Engineer: What surface of the target does this minibinder cover?

Analyst: It lies across the strands and adjoining loops of a histidine kinase/HSP90-like ATPase domain-containing protein from Bacteroidota, where nonpolar patches sit among charged side chains. The structures, and every verdict on binding, come from computation rather than measurement.

Engineer: The target sequence is MKESVHCPAEICLNTWVTEWLSEHAAAIQEPAVKVCNHIPASVMVRNNAGGIRHLLGKLLQVVLEHAQGGCVSISAKIYSDVVLVHVRDNNSPDYGAIDEGLQRWKPAARELGGFLDVTSQRKKQTTVAFSFPQSGRLFH

The starting binder, our first parent sequence, is MSANEIISEFIKKLWEVGVFLVDFDDPDGDDPGKLTFKDEDGNEYVVEAENEEELKEKLEEVLEEAKKR

What happens with binder Ile7 to Val in the first helix, plus Phe20 to Met in the first strand?

Analyst: The mutant ranks lower. Val7 still meets target Tyr79, but where Phe20 rests against target Arg110 and Phe115, Met20 keeps only Phe115. Binder Trp15 also loses its hydrogen bond to the backbone of target Gly113. A flat ring may bridge this patch better, though either mutation could be responsible.

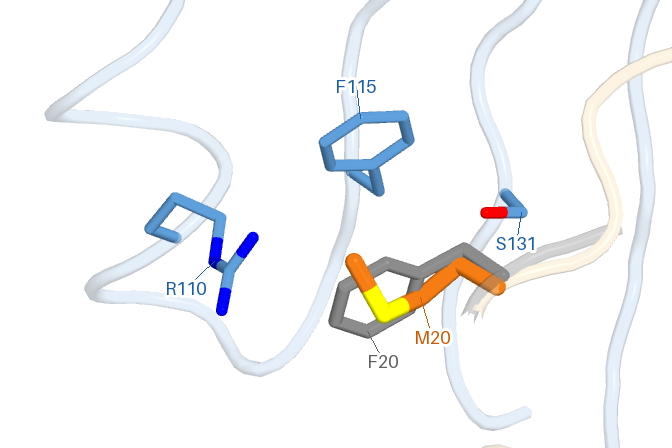
Phe20 to Met beside target Arg110, Phe115 and Ser131, with the old side chain gray, the new one orange and target residues blue. Only one of the repeated predictions is pictured each time, with dashes for its possible hydrogen bonds; only those that persist from model to model count as bonds in the text.

Engineer: How about Ser8 to Ile in the first helix, with Phe20 to Gln?

Analyst: That is a far poorer predicted binder, with no reliable placement on the target. Ser8 only grazes target Tyr79 and Ser80. Added bulk there, or a polar amide replacing the ring at 20, might be the cause.

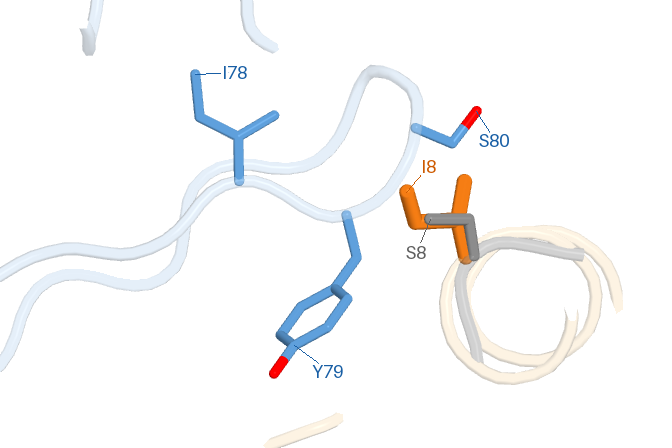
Ser8 to Ile, overlaid on the parent's pose, near target Ile78, Tyr79 and Ser80.

Engineer: And Ile7 to Val with Lys38 to Leu, in the second strand?

Analyst: The pair is expected to hurt, and how the mutant docks is uncertain. Valine offers target Tyr79 less surface, while leucine cannot form the salt bridge that Lys38 makes with target Asp117.

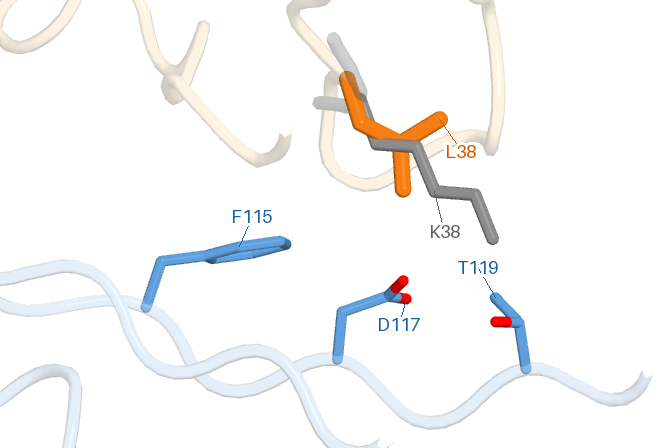
Lys38 to Leu near target Phe115, Asp117 and Thr119.

Engineer: What about Trp15 to Tyr in the first helix, and Phe20 to Glu?

Analyst: It ranks far lower, and no dependable pose emerges. In the parent, Trp15 covers target Val82, Gly113, Gly114, Ser131 and Leu138. Glutamate at 20 could in principle pair with target Arg110, but seems a poor partner for target Phe115. The two effects cannot be separated.

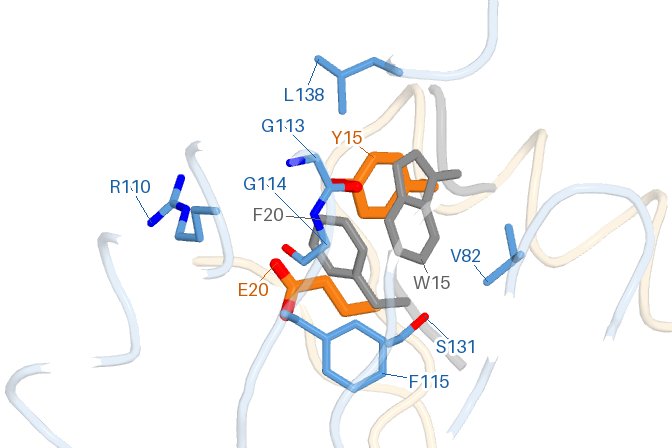
Trp15 to Tyr and Phe20 to Glu, with target Val82, Arg110, Gly113 and Phe115.

Engineer: Take Asp23 to Glu in the first strand, with Glu40 to Lys in a loop.

Analyst: This is a poorer predicted binder. Glu23 retains the salt bridge to target Arg88 but no longer leans on target His86. Lys40 touches target Arg110, replacing a salt bridge with a probably unfavorable meeting of like charges. Binder Asp26 also loses its bridge to target Lys77.

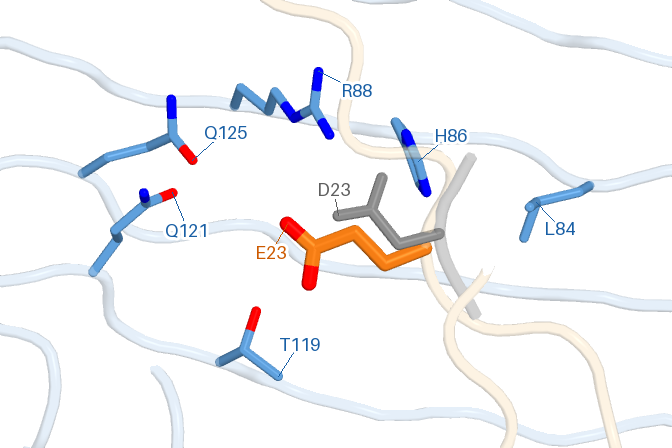
Asp23 to Glu near target Leu84, His86 and Arg88.

Engineer: What does Phe20 to Pro do alone?

Analyst: It is expected to hurt badly, leaving no trustworthy pose. Proline removes the aromatic ring facing target Arg110 and Phe115. It also lacks a backbone NH and may distort the binder strand, whose next residues hydrogen-bond to the target.

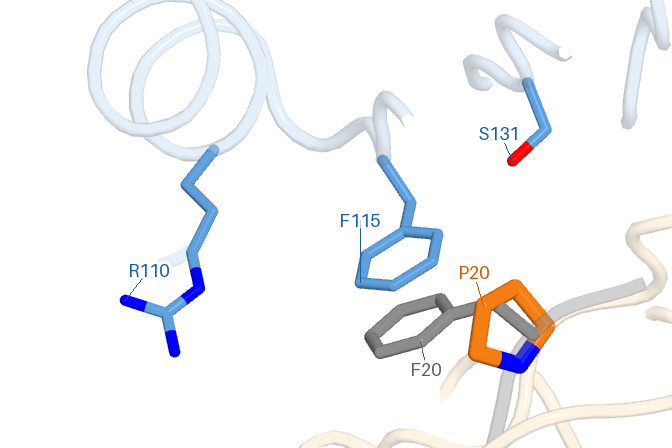
Phe20 to Pro beside target Arg110, Phe115 and Ser131.

Engineer: And Leu21 to Val in the first strand, with Lys38 to Leu?

Analyst: The mutant ranks lower. Val21 holds the backbone hydrogen bond to target Ser131 but falls short of target Leu84. Leu38 lies against target Phe115 and Asp117 without the salt bridge, and binder Trp15 loses its bond to target Gly113. Any of these losses could contribute.

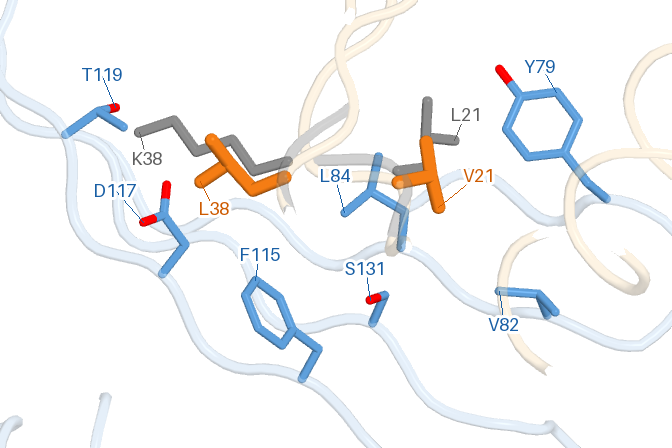
Leu21 to Val and Lys38 to Leu, with target Leu84, Phe115, Asp117 and Ser131.

Engineer: How does Val22 to Leu, in the first strand, fare?

Analyst: It gives a poorer predicted binder. Both residues make a backbone hydrogen bond to target His86 and touch target Phe115 and Asp117, so the local contacts don't explain it. Farther along, binder Asp26 loses its salt bridge to target Lys77.

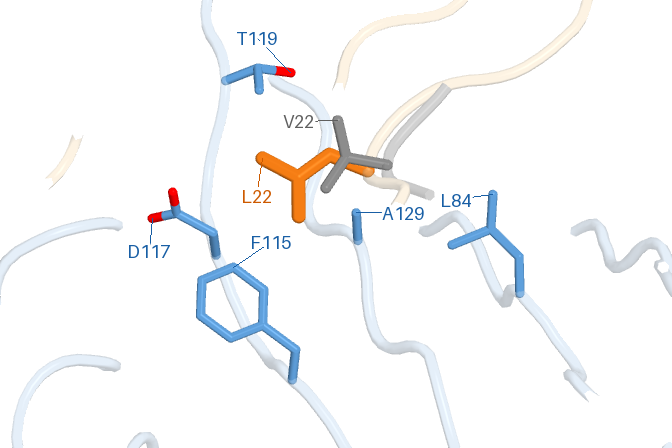
Val22 to Leu near target Leu84, Phe115 and Asp117.

Engineer: What about Trp15 to His with Glu40 to Asp?

Analyst: This ranks higher and becomes the parent sequence. His15 only brushes target Val82, Gly113 and Ser131, giving up tryptophan's broad contact and hydrogen bond. Asp40 preserves the bridge to target Arg110. Meanwhile binder Phe20 gains target Gly114, and binder Lys38 gains target Phe115. The smaller side chains may let their neighbors settle closer, but neither can be credited alone.

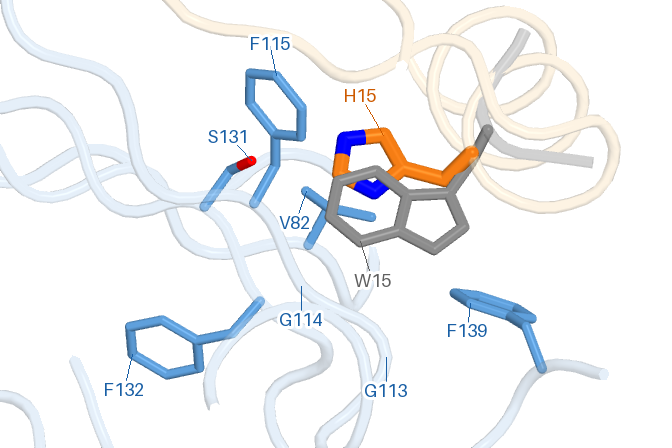
Trp15 to His near target Val82, Gly113, Gly114 and Ser131.

Engineer: On that parent, what does Val22 to Gln do?

Analyst: It ranks far lower. Gln22 keeps the backbone bond to target His86 and adds a hydrogen bond to target Asp117, but leaves target Phe115. Binder Phe20 loses target Gly114, and binder Lys38 stops nestling against Asp117. The lost packing seems to outweigh the new bond and another from binder Ser8 to the backbone of target Ser80.

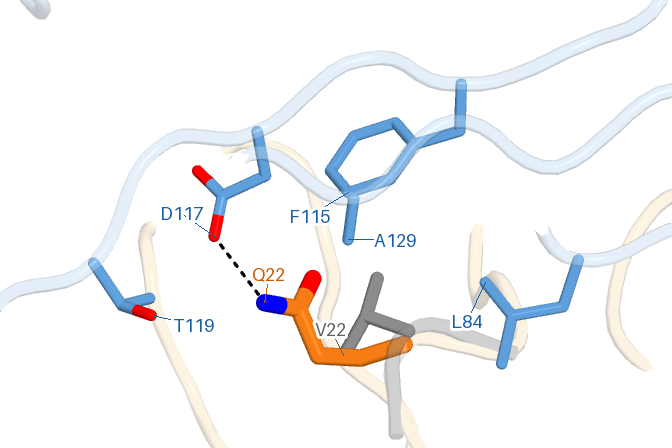
Val22 to Gln near target Phe115, Asp117 and Thr119.

Engineer: And Asn4 to Tyr in the first helix, with Leu21 to Ile?

Analyst: The pair is expected to help, and both are carried forward. Asn4 has no stable target contact, whereas Tyr4 lies against target Tyr79 and hydrogen-bonds to the backbone of target Ile78. Ile21 gives up Tyr79 but keeps target Leu84 and the backbone bond to target Ser131. The added helix contact and isoleucine's preference for strands are both plausible contributors.

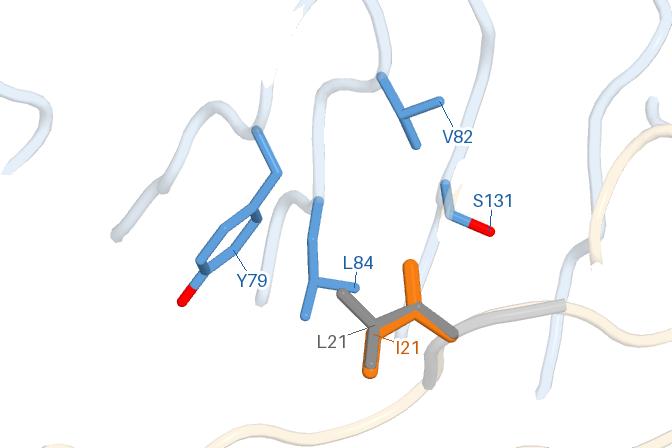
Leu21 to Ile near target Tyr79, Val82, Leu84 and Ser131.

Engineer: What about Lys38 to Phe and Asp39 to Asn, both in the second strand?

Analyst: The result is a poorer predicted binder. Phe38 touches target Phe115 and Thr119 but abandons target Asp117, as does binder Val22. Position 39 skims Phe115 either way. Losing the Lys38 salt bridge is a likely cost, despite a new one between binder Lys12 and target Asp81.

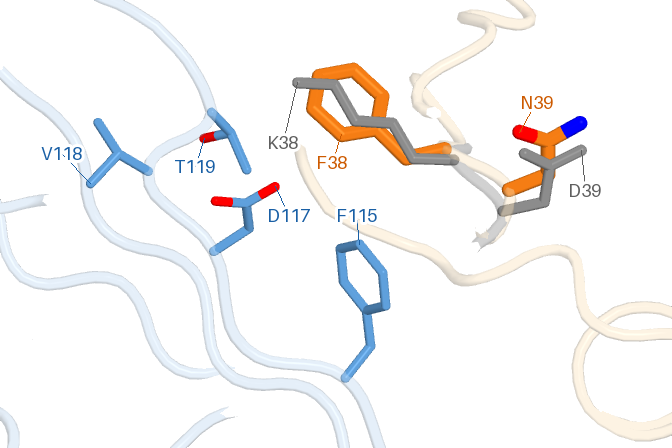
Lys38 to Phe and Asp39 to Asn, with target Phe115, Asp117 and Thr119.

Engineer: How about Tyr4 to Arg?

Analyst: It ranks about the same, so the parent keeps tyrosine. Arg4 maintains the hydrogen bond to the backbone of target Ile78 without resting on target Tyr79, which suggests that the ring contact is dispensable.

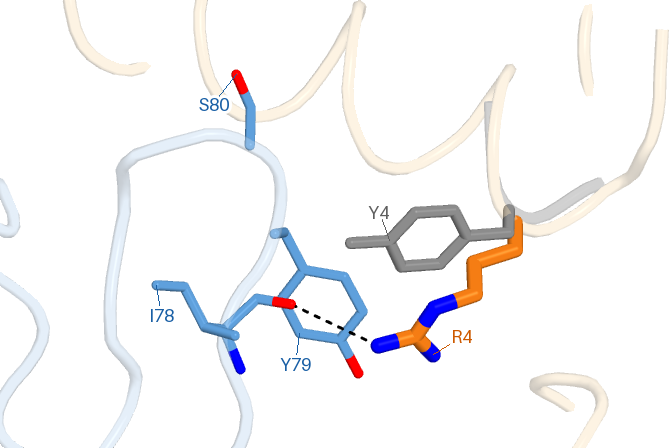
Tyr4 to Arg near target Ile78, Tyr79 and Ser80.

Engineer: What does Val22 to Gln do on the current parent?

Analyst: Here it ranks higher and joins the parent sequence. Gln22 keeps target His86 and, this time, target Phe115, while leaving target Asp117. Binder Glu9 and Lys12 engage target Ser80, and binder His15 hydrogen-bonds to the backbone of target Gly113. In exchange, binder Ile7 loses target Tyr79, Phe20 loses target Gly114, and Ile21 loses its backbone bond to target Ser131. The parents differ only by Tyr4 and Ile21, so those apparently change how glutamine fits.

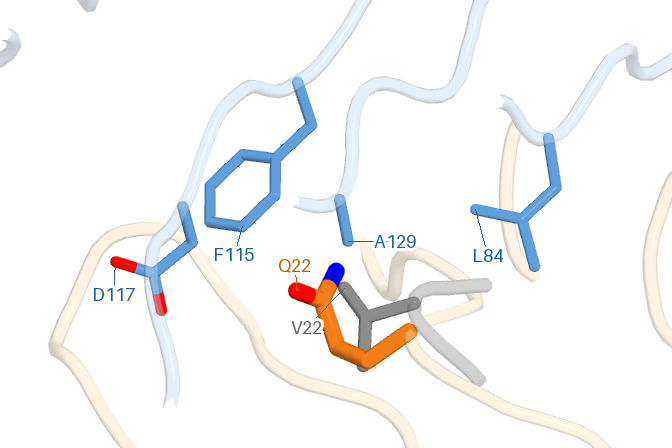
Val22 to Gln near target Leu84, Phe115, Asp117 and Ala129.

Engineer: And Phe20 to Pro with Glu61 to Ala, in the second helix?

Analyst: That is expected to hurt greatly, and the mutant finds no convincing pose. Glu61 has no lasting target contact, so suspicion falls on losing the ring against target Arg110 and Phe115.

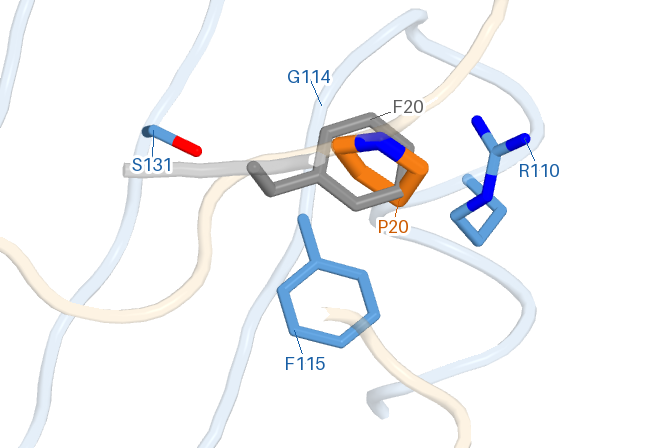
Phe20 to Pro, overlaid on the parent's pose, with target Arg110, Gly114 and Phe115.

Engineer: What about Phe20 to Pro alone on this parent?

Analyst: It ranks far lower, again without a reliable pose. Proline therefore suffices for a large drop, whether through the missing ring or a disturbed strand.

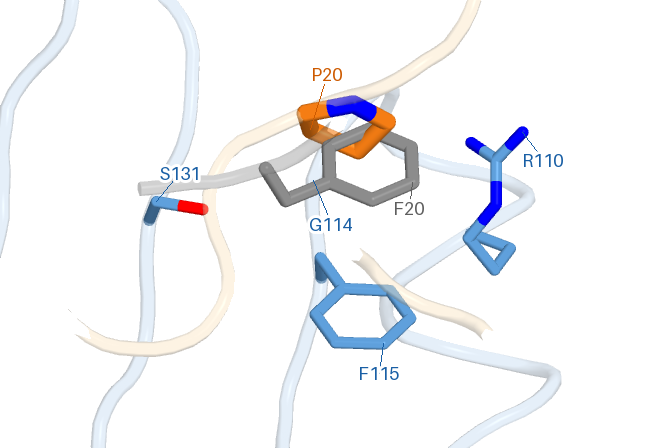
Phe20 to Pro, superimposed on the parent's pose, beside target Arg110, Phe115 and Ser131.

Engineer: Which design comes out best overall?

Analyst: The one carrying Asn4 to Tyr, Trp15 to His, Leu21 to Ile, Val22 to Gln and Glu40 to Asp. It ranks far higher than the start, with a confidently predicted interface.

Its sequence is MSAYEIISEFIKKLHEVGVFIQDFDDPDGDDPGKLTFKDDDGNEYVVEAENEEELKEKLEEVLEEAKKR

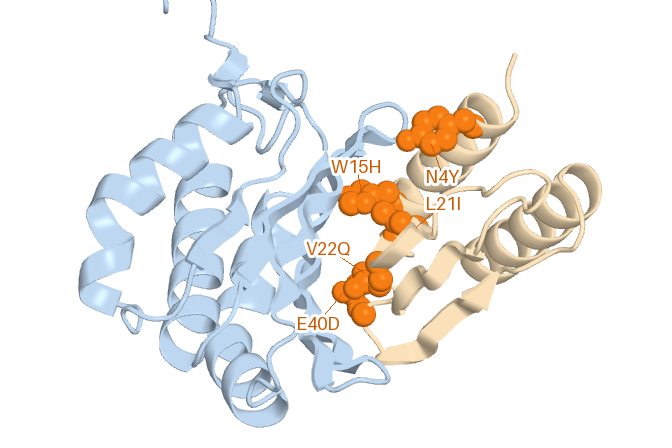
The final complex, target pale blue and binder pale orange, with side chains that differ from the start as orange spheres.

Engineer: So what does this target want from a binder?

Analyst: The predictions favor a binder strand with phenylalanine at 20 against target Arg110 and Phe115, a nonpolar side chain at 21 long enough to reach target Leu84, and a backbone bond from 22 to target His86. Glutamine at 22 is favored only in the background with Tyr4 and Ile21.

Complementary charges surround that strand: binder Asp23 with target Arg88, Asp26 with target Lys77, Lys38 with target Asp117, and Asp40 with target Arg110. The binder's first helix covers target Tyr79 to Val82, with nonpolar Ile11, room for histidine at 15, and tyrosine or arginine at 4.

The predictions most clearly disfavor proline at 20, and also leucine at 22. Other replacements at 20, valine at 7 or 21, nonpolar residues at 38 and lysine at 40 all appear in lower-ranking mutants, though only alongside other mutations.